Fitting a nanobody to a bacterial oxidoreductase

This site on an oxidoreductase from Pseudomonadota poses a mixed chemical problem. Its helices and loops place charged side chains beside nonpolar ones and exposed backbone, so a binder has to cover greasy surface without stranding polar groups away from water.

Here a series of nanobody mutants is ranked, each against the running best. All effects on binding are computed from predicted structures, and neither the structures nor the outcomes are measured.

The target sequence: MERQVCVVTGSSSGIGAATARLFASRGWNVVVNYSREAAPAEAVAAECRALGAEVLVVKANVAEDADCRALAAAVDAKWGRCDVLVNNAGTTKFVHVRNFDGLDAADFQRIYGVNVVGAFQMVRAFTPLLKKHPGSGVVNISSIAAATGLGSCLAYAASKGALNTLTMSLARALGPEVRVNAIAPGLVETPWLQNGMGAEKYAAGVEAYKVRSALADIILPEDIATTAWYLGVDARKTTGEVLLVDAGTKVPPP

The starting nanobody: EVQLVESGGGLVQAGGSLRLSCAASGFTFSESIVGWYRQAPGKQRVVVASIFSGGSARYSNSVKGRFTISRDNAKNTVYLQMNSLKPEDTAVYYCAKADDDNIVSYFLMNAYWGQGTQVTVSS

Predicted structure:
């Protein structure tokens, strides 16, 4: 009885770590990926192994095509399959949308390279493995910033808009064998946001989100992990879709 | 063109009450979400209450049960009734509306602000 395999990029913390843990808890083998620091990734791997999973911990920068190909080769050598690919690796710069001088062309290029090109390179590298078994899925972690034009910076928001378009294009190209969808989270409780915004601004934003959203709450990494499972595993008739998980900021109460 | 003008601030003793008003113009008030924020000296501006176009209201935990937000669409005015005031409520209070060019998620940022009205609660 061969275990199914989930690859999660950027899975040493936050949404990616929660996703890796969830798939492990449901009887899957997982790849934990990091780009800079091994220790957090090894901690997530230990948690996944305690849940019964086999785990590969792989250093890879998704903006580097060679790294994406090497990761796919390692998964092929270890298990010979990939049933779900979660493109969660992302980067940003925290610059207010009105501060044009805070962003330069290199910022746009760097952010696009990880958030868009990286997702594409991973899909390209994994396509042979994804096509091996029916019902395989790709889940791209996007953002509500794609729809609102608001977020950590203009370059980040633009990159997530591009990722949504890439999701549709990949769904067209990889059907019928592989489904491709995206999640657009709202405000998610992560160290990434706290560190980027600073503690006071983060706390103020959380309170404002809770007061204005229809569900009166923010989103946890585990909420996104559950949605990634649904889109990657259960949603057999959904492809090319972007699913909003925002606690109802799009649909305020009457 | 959007204008939000707060009034009703002042000095009050702890346990007292104040009623703030915000006169709004330059947008379709009856279809807009509006709210109150406050900023204590040296602190970040934080949400106090929001009121939706249909009249539903939400409150921060620090004011729930003590403050009531309301709106009068005929007068393009939003109110904040503040009861059981504490020294911790001392702040500049701002009226705010979401940017009409953006959808609901923009509430987090509030694009338009009034000039503010000072509320001082003495012990």
């Amino acid at each position: 009885m061969e275990r199914q395999v989930c690859v999660v990029t950027g899975s040493s913390s936050g949404i990616g770590a929660a996703t890796a843990r969830l798939f492990a808890s449901r009887g899957w083998n997982v790849v934990v990926n990091y780009s800079r620091e091994a220790a957090p990734a090894e901690a997530v791997a230990a948690e996944c192994r305690a849940l019964g999973a086999e785990v590969l911990v792989v250093k890879a920068n998704v903006a580097e095509d060679a790294d994406c190909r090497a990761l796919a080769a390692a998964v092929d050598a270890k298990w010979g399959r990939c049933d779900v690919l979660v493109n969660n690796a992302g980067t940003t710069k925290f610059v207010h949308v009105r501060n044009f001088d805070g962003l330069d062309a290199a910022d746009f290029q760097r952010i696009y390279g990880v958030n868009v090109v990286g997702a594409f390179q991973m899909v390209r590298a994994f396509t042979p493995l994804l096509k091996k078994h029916p019902g395989s899925g790709v889940v791209n972690i996007s953002s509500i910033a794609a729809a609102t034009g608001l977020g950590s910076c203009l370059a980040y928001a633009a990159s997530k808009g591009a990722l949504n378009t890439l999701t549709m294009s990949l769904a067209r190209a990889l059907g019928p064998e592989v489904r491709v969808n995206a999640i657009a989270p709202g405000l998610v409780e992560t160290p990434w946001l706290q560190n980027g915004m600073g503690a006071e601004k983060y706390a103020a934003g959380v309170e404002a989100y809770k007061v204005r959203s229809a569900l009166a709450d923010i989103i946890l990494p585990e909420d996104i992990a559950t949605t990634a499972w649904y889109l990657g595993v259960d949603a057999r008739k959904t492809t090319g879709e972007v699913l909003l998980v925002d606690a109802g900021t799009k649909v305020p109460p009457p | 063109e959007v204008q939000l003008v707060e009034s009703g601030g002042g000095l009050v003793q702890a346990g007292g009450s104040l009623r703030l008003s915000c006169a709004a113009s330059g947008f379709t008030f009856s279809e807009s979400i509006v709210g109150w924020y406050r900023q204590a000296p040296g602190k970040q501006r934080v949400v106090v209450a929001s009121i939706f176009s249909g009249g539903s209201a939400r409150y921060s935990n620090s004011v729930k049960g003590r403050f009531t937000i309301s709106r009068d669409n005929a007068k393009n005015t939003v109110y904040l009734q503040m009861n059981s005031l504490k020294p911790e409520d001392t702040a500049v209070y701002y009226c705010a509306k979401a940017d009409d060019d953006n959808i609901v998620s923009y509430f987090l940022m509030n694009a338009y602000w009034g000039q503010g009205t000072q509320v001082t609660v003495s012990s």

Numbering runs sequentially along each chain rather than following an antibody scheme.

What happens with S50Q and R58I, both in the binder's CDR2 loop? Predicted affinity falls. In the starting design, Ser50 grazes the target's Val211 and Arg212, while Arg58 rests on Val211 and hydrogen-bonds to the target backbone at Ser213 and Ala214. An isoleucine side chain cannot make those bonds, but the mutant has no reliable pose and neither substitution can be blamed alone.

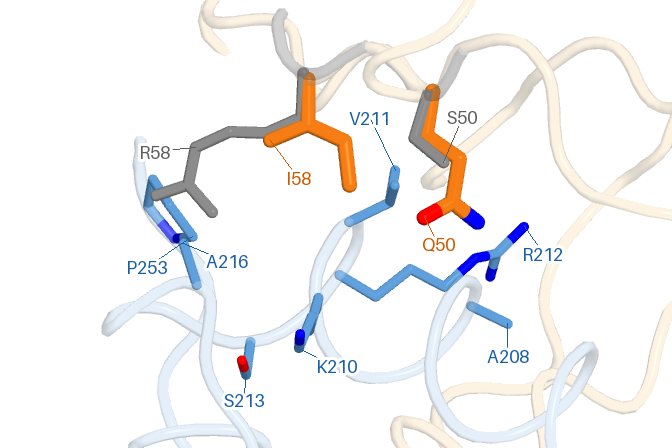
R58I and S50Q overlaid on the earlier pose near target Val211, Arg212 and Ser213, with old side chains gray, new ones orange and target residues blue. Throughout, dashed lines are the polar contacts of just the one model drawn; the discussion ignores those that don't recur across predictions.

How does A98P in CDR3 fare? The modelled interaction gets weaker. The binder's Ala98 only brushes target Arg212, and the proline mutant cannot be placed with confidence. Proline restricts the backbone, which may not suit this version of the loop.

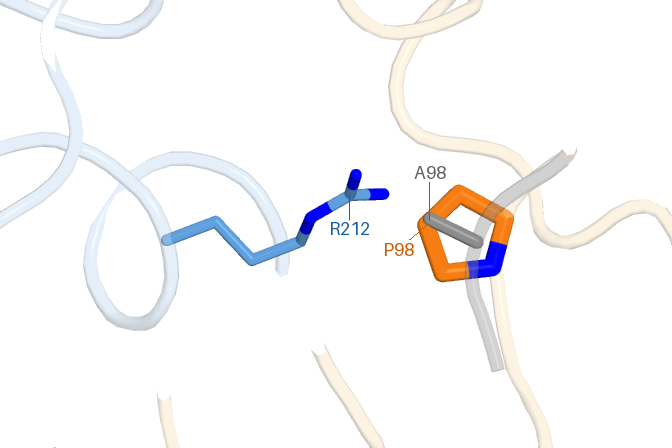
A98P beside target Arg212.

What about F107L, further along CDR3? It is predicted to be harmless. Phe107 has no consistent partner, and leucine settles against target Gly205, a contact that apparently adds too little to matter. The starting design stays.

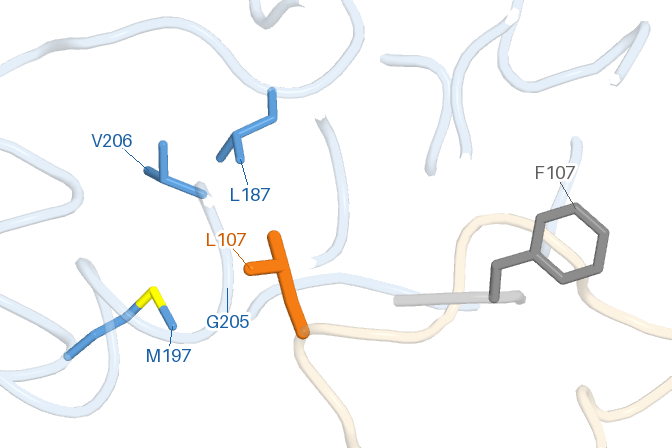
F107L near target Leu187, Met197 and Gly205.

What comes of pairing S56T in CDR2 with F107Y? Predicted affinity holds about level. Thr56 keeps serine's hydrogen bond to the backbone of target Pro254, adds a backbone-to-backbone bond there and leans on Pro253. Tyr107 meets target Lys201, and the binder's Tyr106 gains the target's Leu187 and Met197. The added contacts bring no clear advantage, and the pair is left behind.

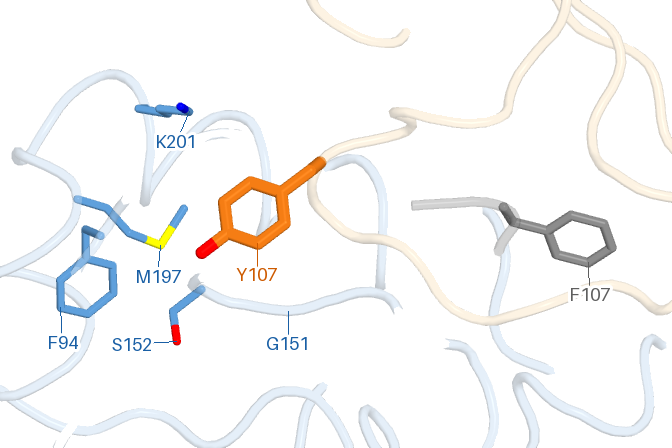
F107Y near target Phe94, Met197 and Lys201.

Does S105L in CDR3 make a difference? The modelled interaction is essentially unchanged. Ser105 makes no lasting contact and leucine only skims target Gly151, so probably little of its nonpolar surface is buried.

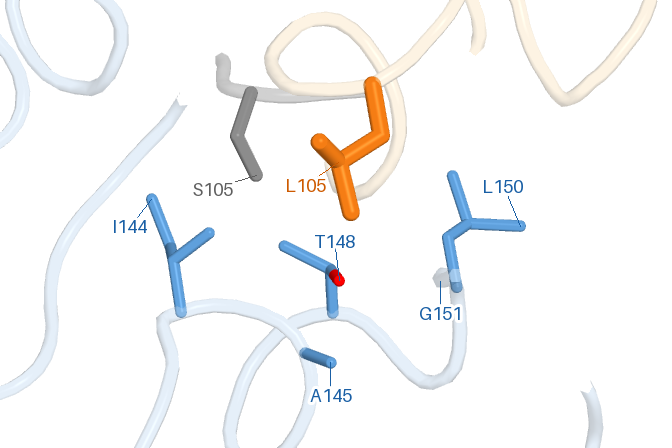
S105L near target Thr148, Leu150 and Gly151.

How do the CDR3 substitutions N102S and N110W do together? They are expected to hurt. Asn102 lightly touches target Thr148, and Asn110 hydrogen-bonds to target Arg212. Trading that small amide for a bulky ring could cost the bond, though with two changes and no dependable pose this is only a guess.

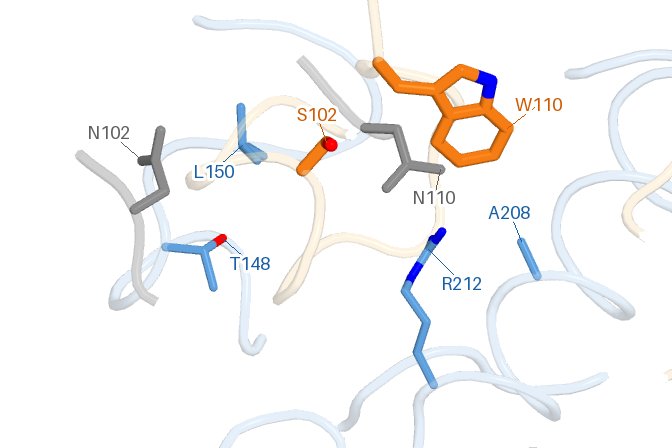
N110W and N102S with target Thr148, Leu150 and Arg212.

And R58W combined with S105H? Predicted affinity drops, leaving the starting design as the running best. Ser105 has no stable contact to lose, whereas tryptophan is unlikely to reproduce Arg58's bonds to the target backbone. The mutant's placement is uncertain, and the two effects cannot be separated here.

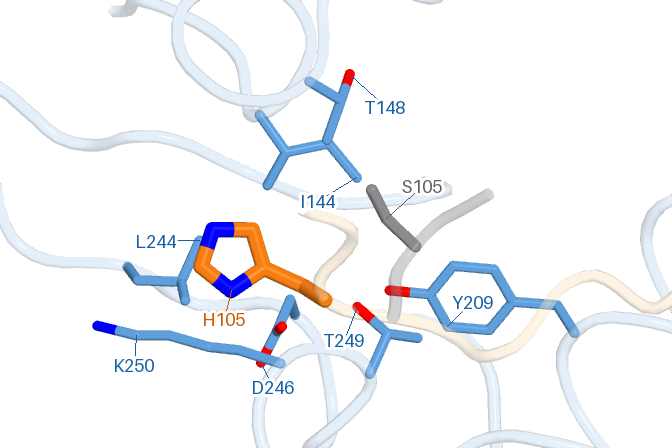
S105H overlaid on the earlier pose near target Thr148, Tyr209 and Thr249.

What do D99Y and M109E do in CDR3? The modelled interaction gets much stronger, and this mutant becomes the running best. Asp99 has no regular partner, while Tyr99 just reaches target Arg98. Glu109 lies against target His96, as methionine does. Elsewhere, the backbones of the binder's Asp101 and Ile103 gain hydrogen bonds to target Arg212, its Arg58 bonds to the backbone of target Lys210, and its Ser60 leaves target Glu207.

The modest local changes suggest that the pair helps the whole loop settle, and glutamate may suit the basic residues nearby. Neither substitution can take the credit alone.

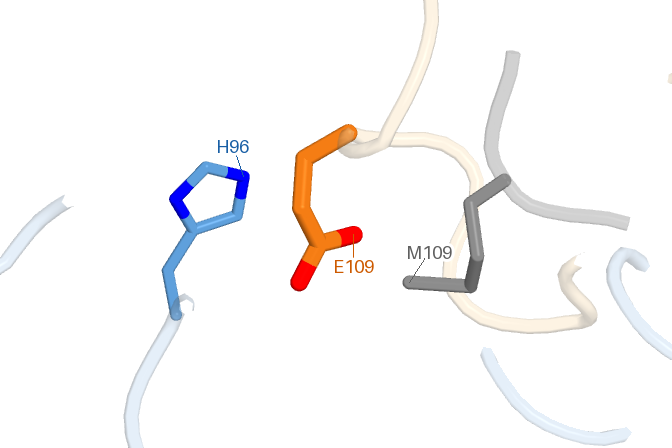
M109E beside target His96.

What follows from F52W in CDR2 with N110G in CDR3? The pair is predicted to be harmful. Trp52 covers the same target residues as phenylalanine: Arg212, Pro252 and Pro253. Asn110, which now bonds to target His96 and rests on Leu150, gives way to a glycine that scarcely reaches Leu150. The bonds from binder Arg58 to target Lys210 and binder Asp101 to target Arg212 also go. A looser CDR3 is a plausible cause, but the larger ring may contribute.

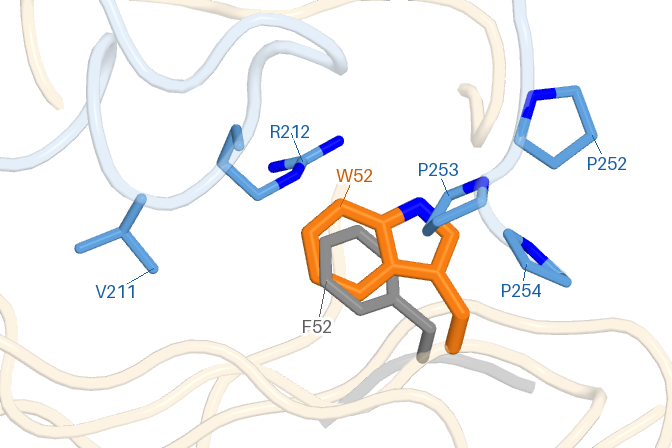
F52W against target Arg212, Pro252 and Pro253.

How does I33S in CDR1 compare? Predicted affinity hardly moves, and isoleucine stays. Serine gives up contact with the target's Arg212 and Pro252, and the two CDR3 backbone bonds to Arg212 disappear. New contacts from binder Ser56 to target Pro254 and binder Ser105 to target Leu150 may compensate.

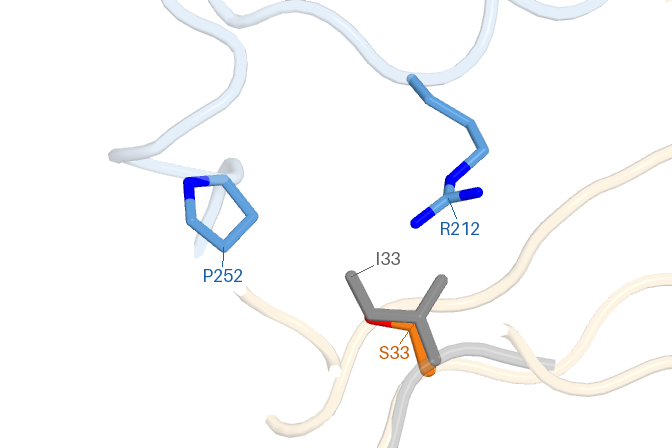
I33S near target Arg212 and Pro252.

What is the effect of Y99R? It is predicted to be neutral and is not kept. Arginine lies against target Leu150, in place of tyrosine's light touch on target Arg98. The binder's Tyr37 and Asn102 gain hydrogen bonds to target Arg212 while its Ile33 and Asp101 lose their contacts there, which looks like an even trade.

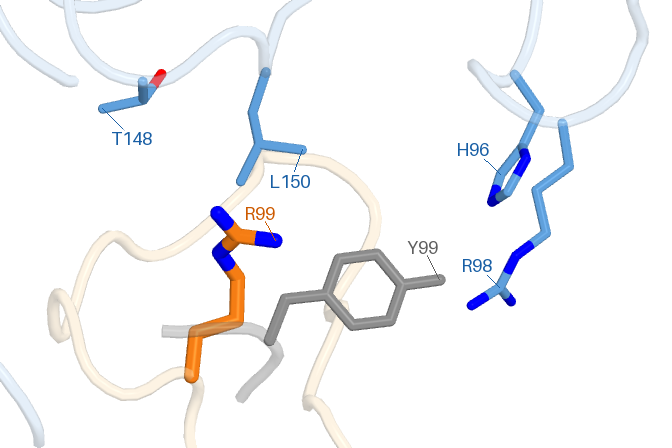
Y99R among target His96, Arg98 and Leu150.

Where does S105T land? The modelled interaction stays much the same. Serine grazes target Leu150, and threonine's extra methyl brings only an equally faint contact with target Ala208.

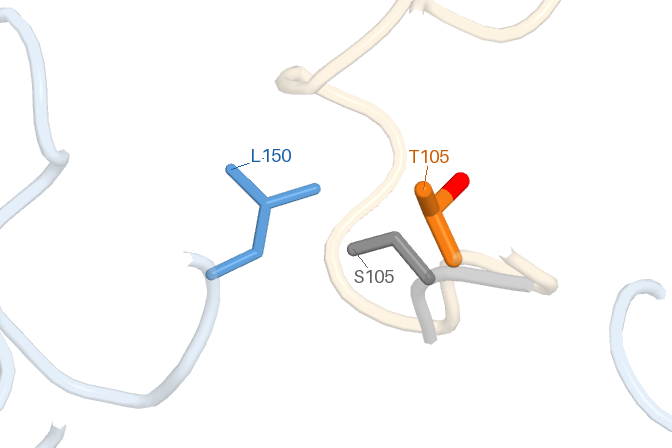
S105T beside target Leu150.

And S105D at the same position? Predicted affinity rises, and the substitution joins the running best. Asp105 sits more firmly against target Leu150, and the backbone of binder Glu109 gains a hydrogen bond to target Arg98. Leucine is no natural partner for a carboxylate, so the contacts explain this only partly. Since threonine here and leucine in the starting design are neutral, charge or loop shape may matter more than bulk.

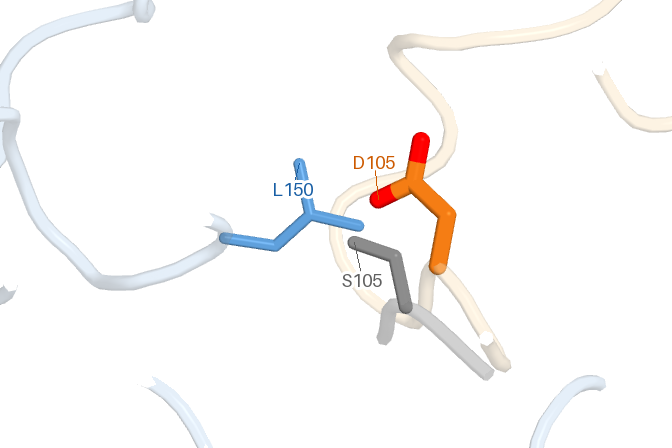
S105D beside target Leu150.

What does R58W do on its own? Predicted affinity falls sharply, and no trustworthy pose emerges. Arginine offers a slim stem to target Val211 and a tip rich in hydrogen-bond donors to the backbone of Ser213 and Ala214. A rigid indole probably cannot fill both roles, and it could account for the earlier result with S105H.

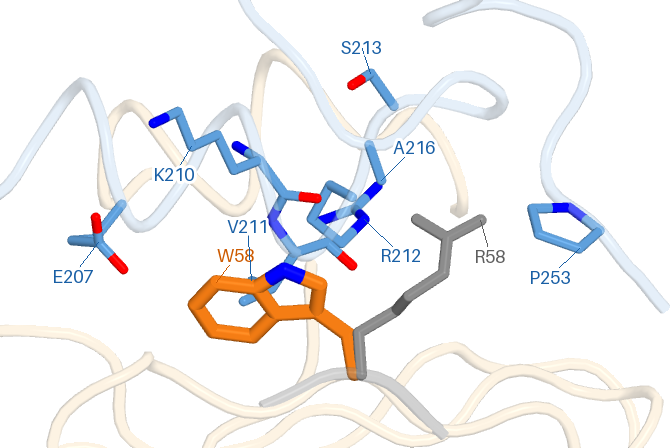
R58W overlaid on the earlier pose near target Lys210, Val211 and Ser213.

How about R58G? The modelled interaction weakens. Glycine retains only a trace of contact with target Val211 and loses the bonds to Ser213 and Ala214, although binder Tyr99 closes onto target Arg98. Glycine adds no bulk, which suggests that arginine's own contacts matter.

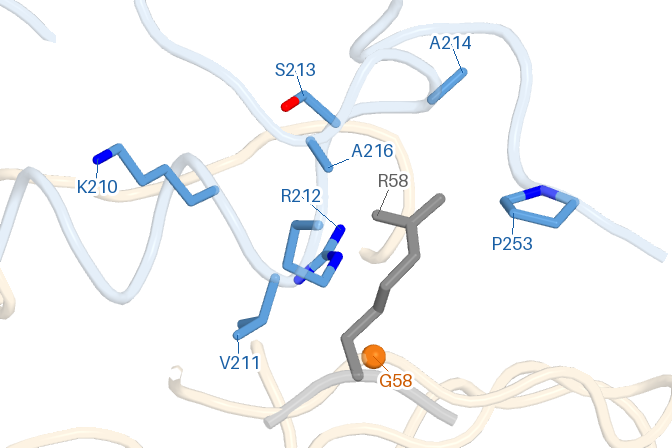
R58G near target Val211, Ser213 and Ala214.

What does A98P do in the current running best? It is predicted to be helpful and is carried forward. Proline presses against target Arg212, which alanine only brushes. The same substitution is expected to hurt in the starting design, and the backgrounds differ only by D99Y, S105D and M109E. These may favor a CDR3 shape that proline can stabilize.

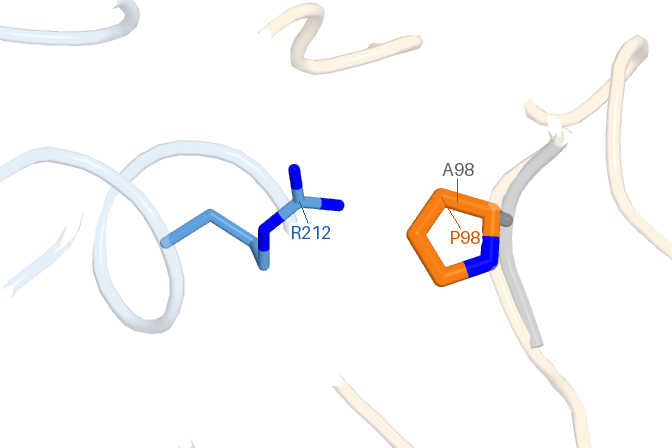
A98P beside target Arg212.

Does A111Y, at the base of CDR3, change anything? Predicted affinity is about the same, so alanine stays. Ala111 has no persistent contact, and tyrosine just reaches target Arg212. Binder Leu108 loses target Ala204, and binder Glu109 loses a salt bridge that it now makes with target Lys201. The contacts do not explain why these losses cost so little.

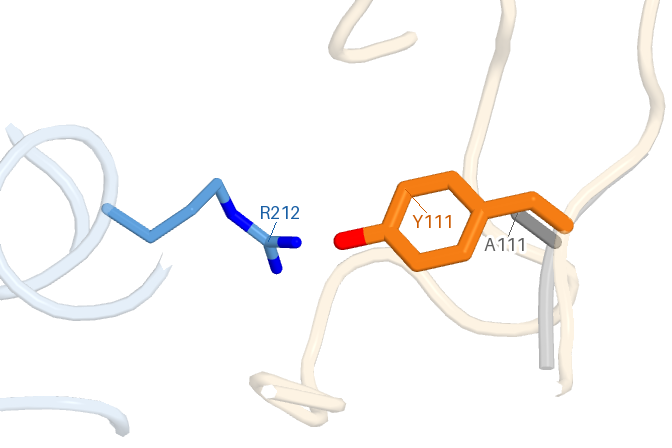
A111Y near target Arg212.

The best design overall carries A98P, D99Y, S105D and M109E. Its interface is confidently predicted, and its modelled interaction is far stronger than that of the start.

Its sequence: EVQLVESGGGLVQAGGSLRLSCAASGFTFSESIVGWYRQAPGKQRVVVASIFSGGSARYSNSVKGRFTISRDNAKNTVYLQMNSLKPEDTAVYYCAKPYDDNIVDYFLENAYWGQGTQVTVSS

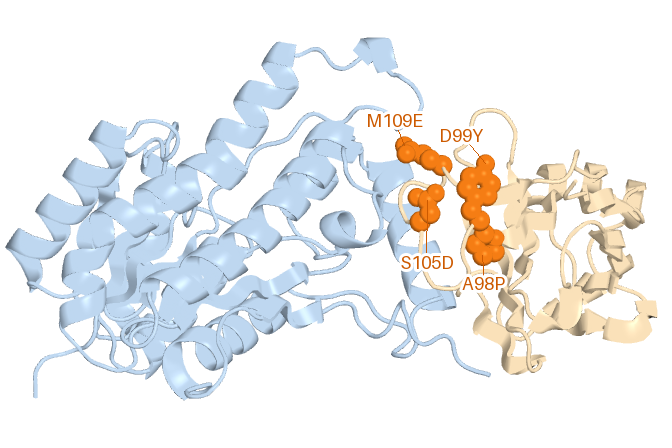
The final complex, with the target pale blue, the binder pale orange and the side chains of A98P, D99Y, S105D and M109E as orange spheres.

The predictions favor a binder that surrounds the target's Arg212, here with the side chains of Ile33, Phe52, Pro98 and Val104 and backbone hydrogen bonds from Asp101 and Ile103. They also favor arginine at binder position 58, lying across target Val211 and bonding to the neighboring backbone. Nonpolar side chains supply much of the rest: binder Val47, Ile103, Tyr106 and Phe107 meet target Ala208, Leu150, Tyr209 and Met197, respectively.

In CDR3, the preferred combination is aspartate at 105, tyrosine at 99 bonding to target Arg98, and glutamate at 109 beside target His96 and Lys201. Proline at binder position 98 is favored only in the loop that carries those changes. Binder positions 33, 56, 99, 107 and 111 tolerate the alternatives tried. The predictions argue against replacing Arg58 and, less surely because it only changes alongside another residue, against tryptophan or glycine in place of Asn110.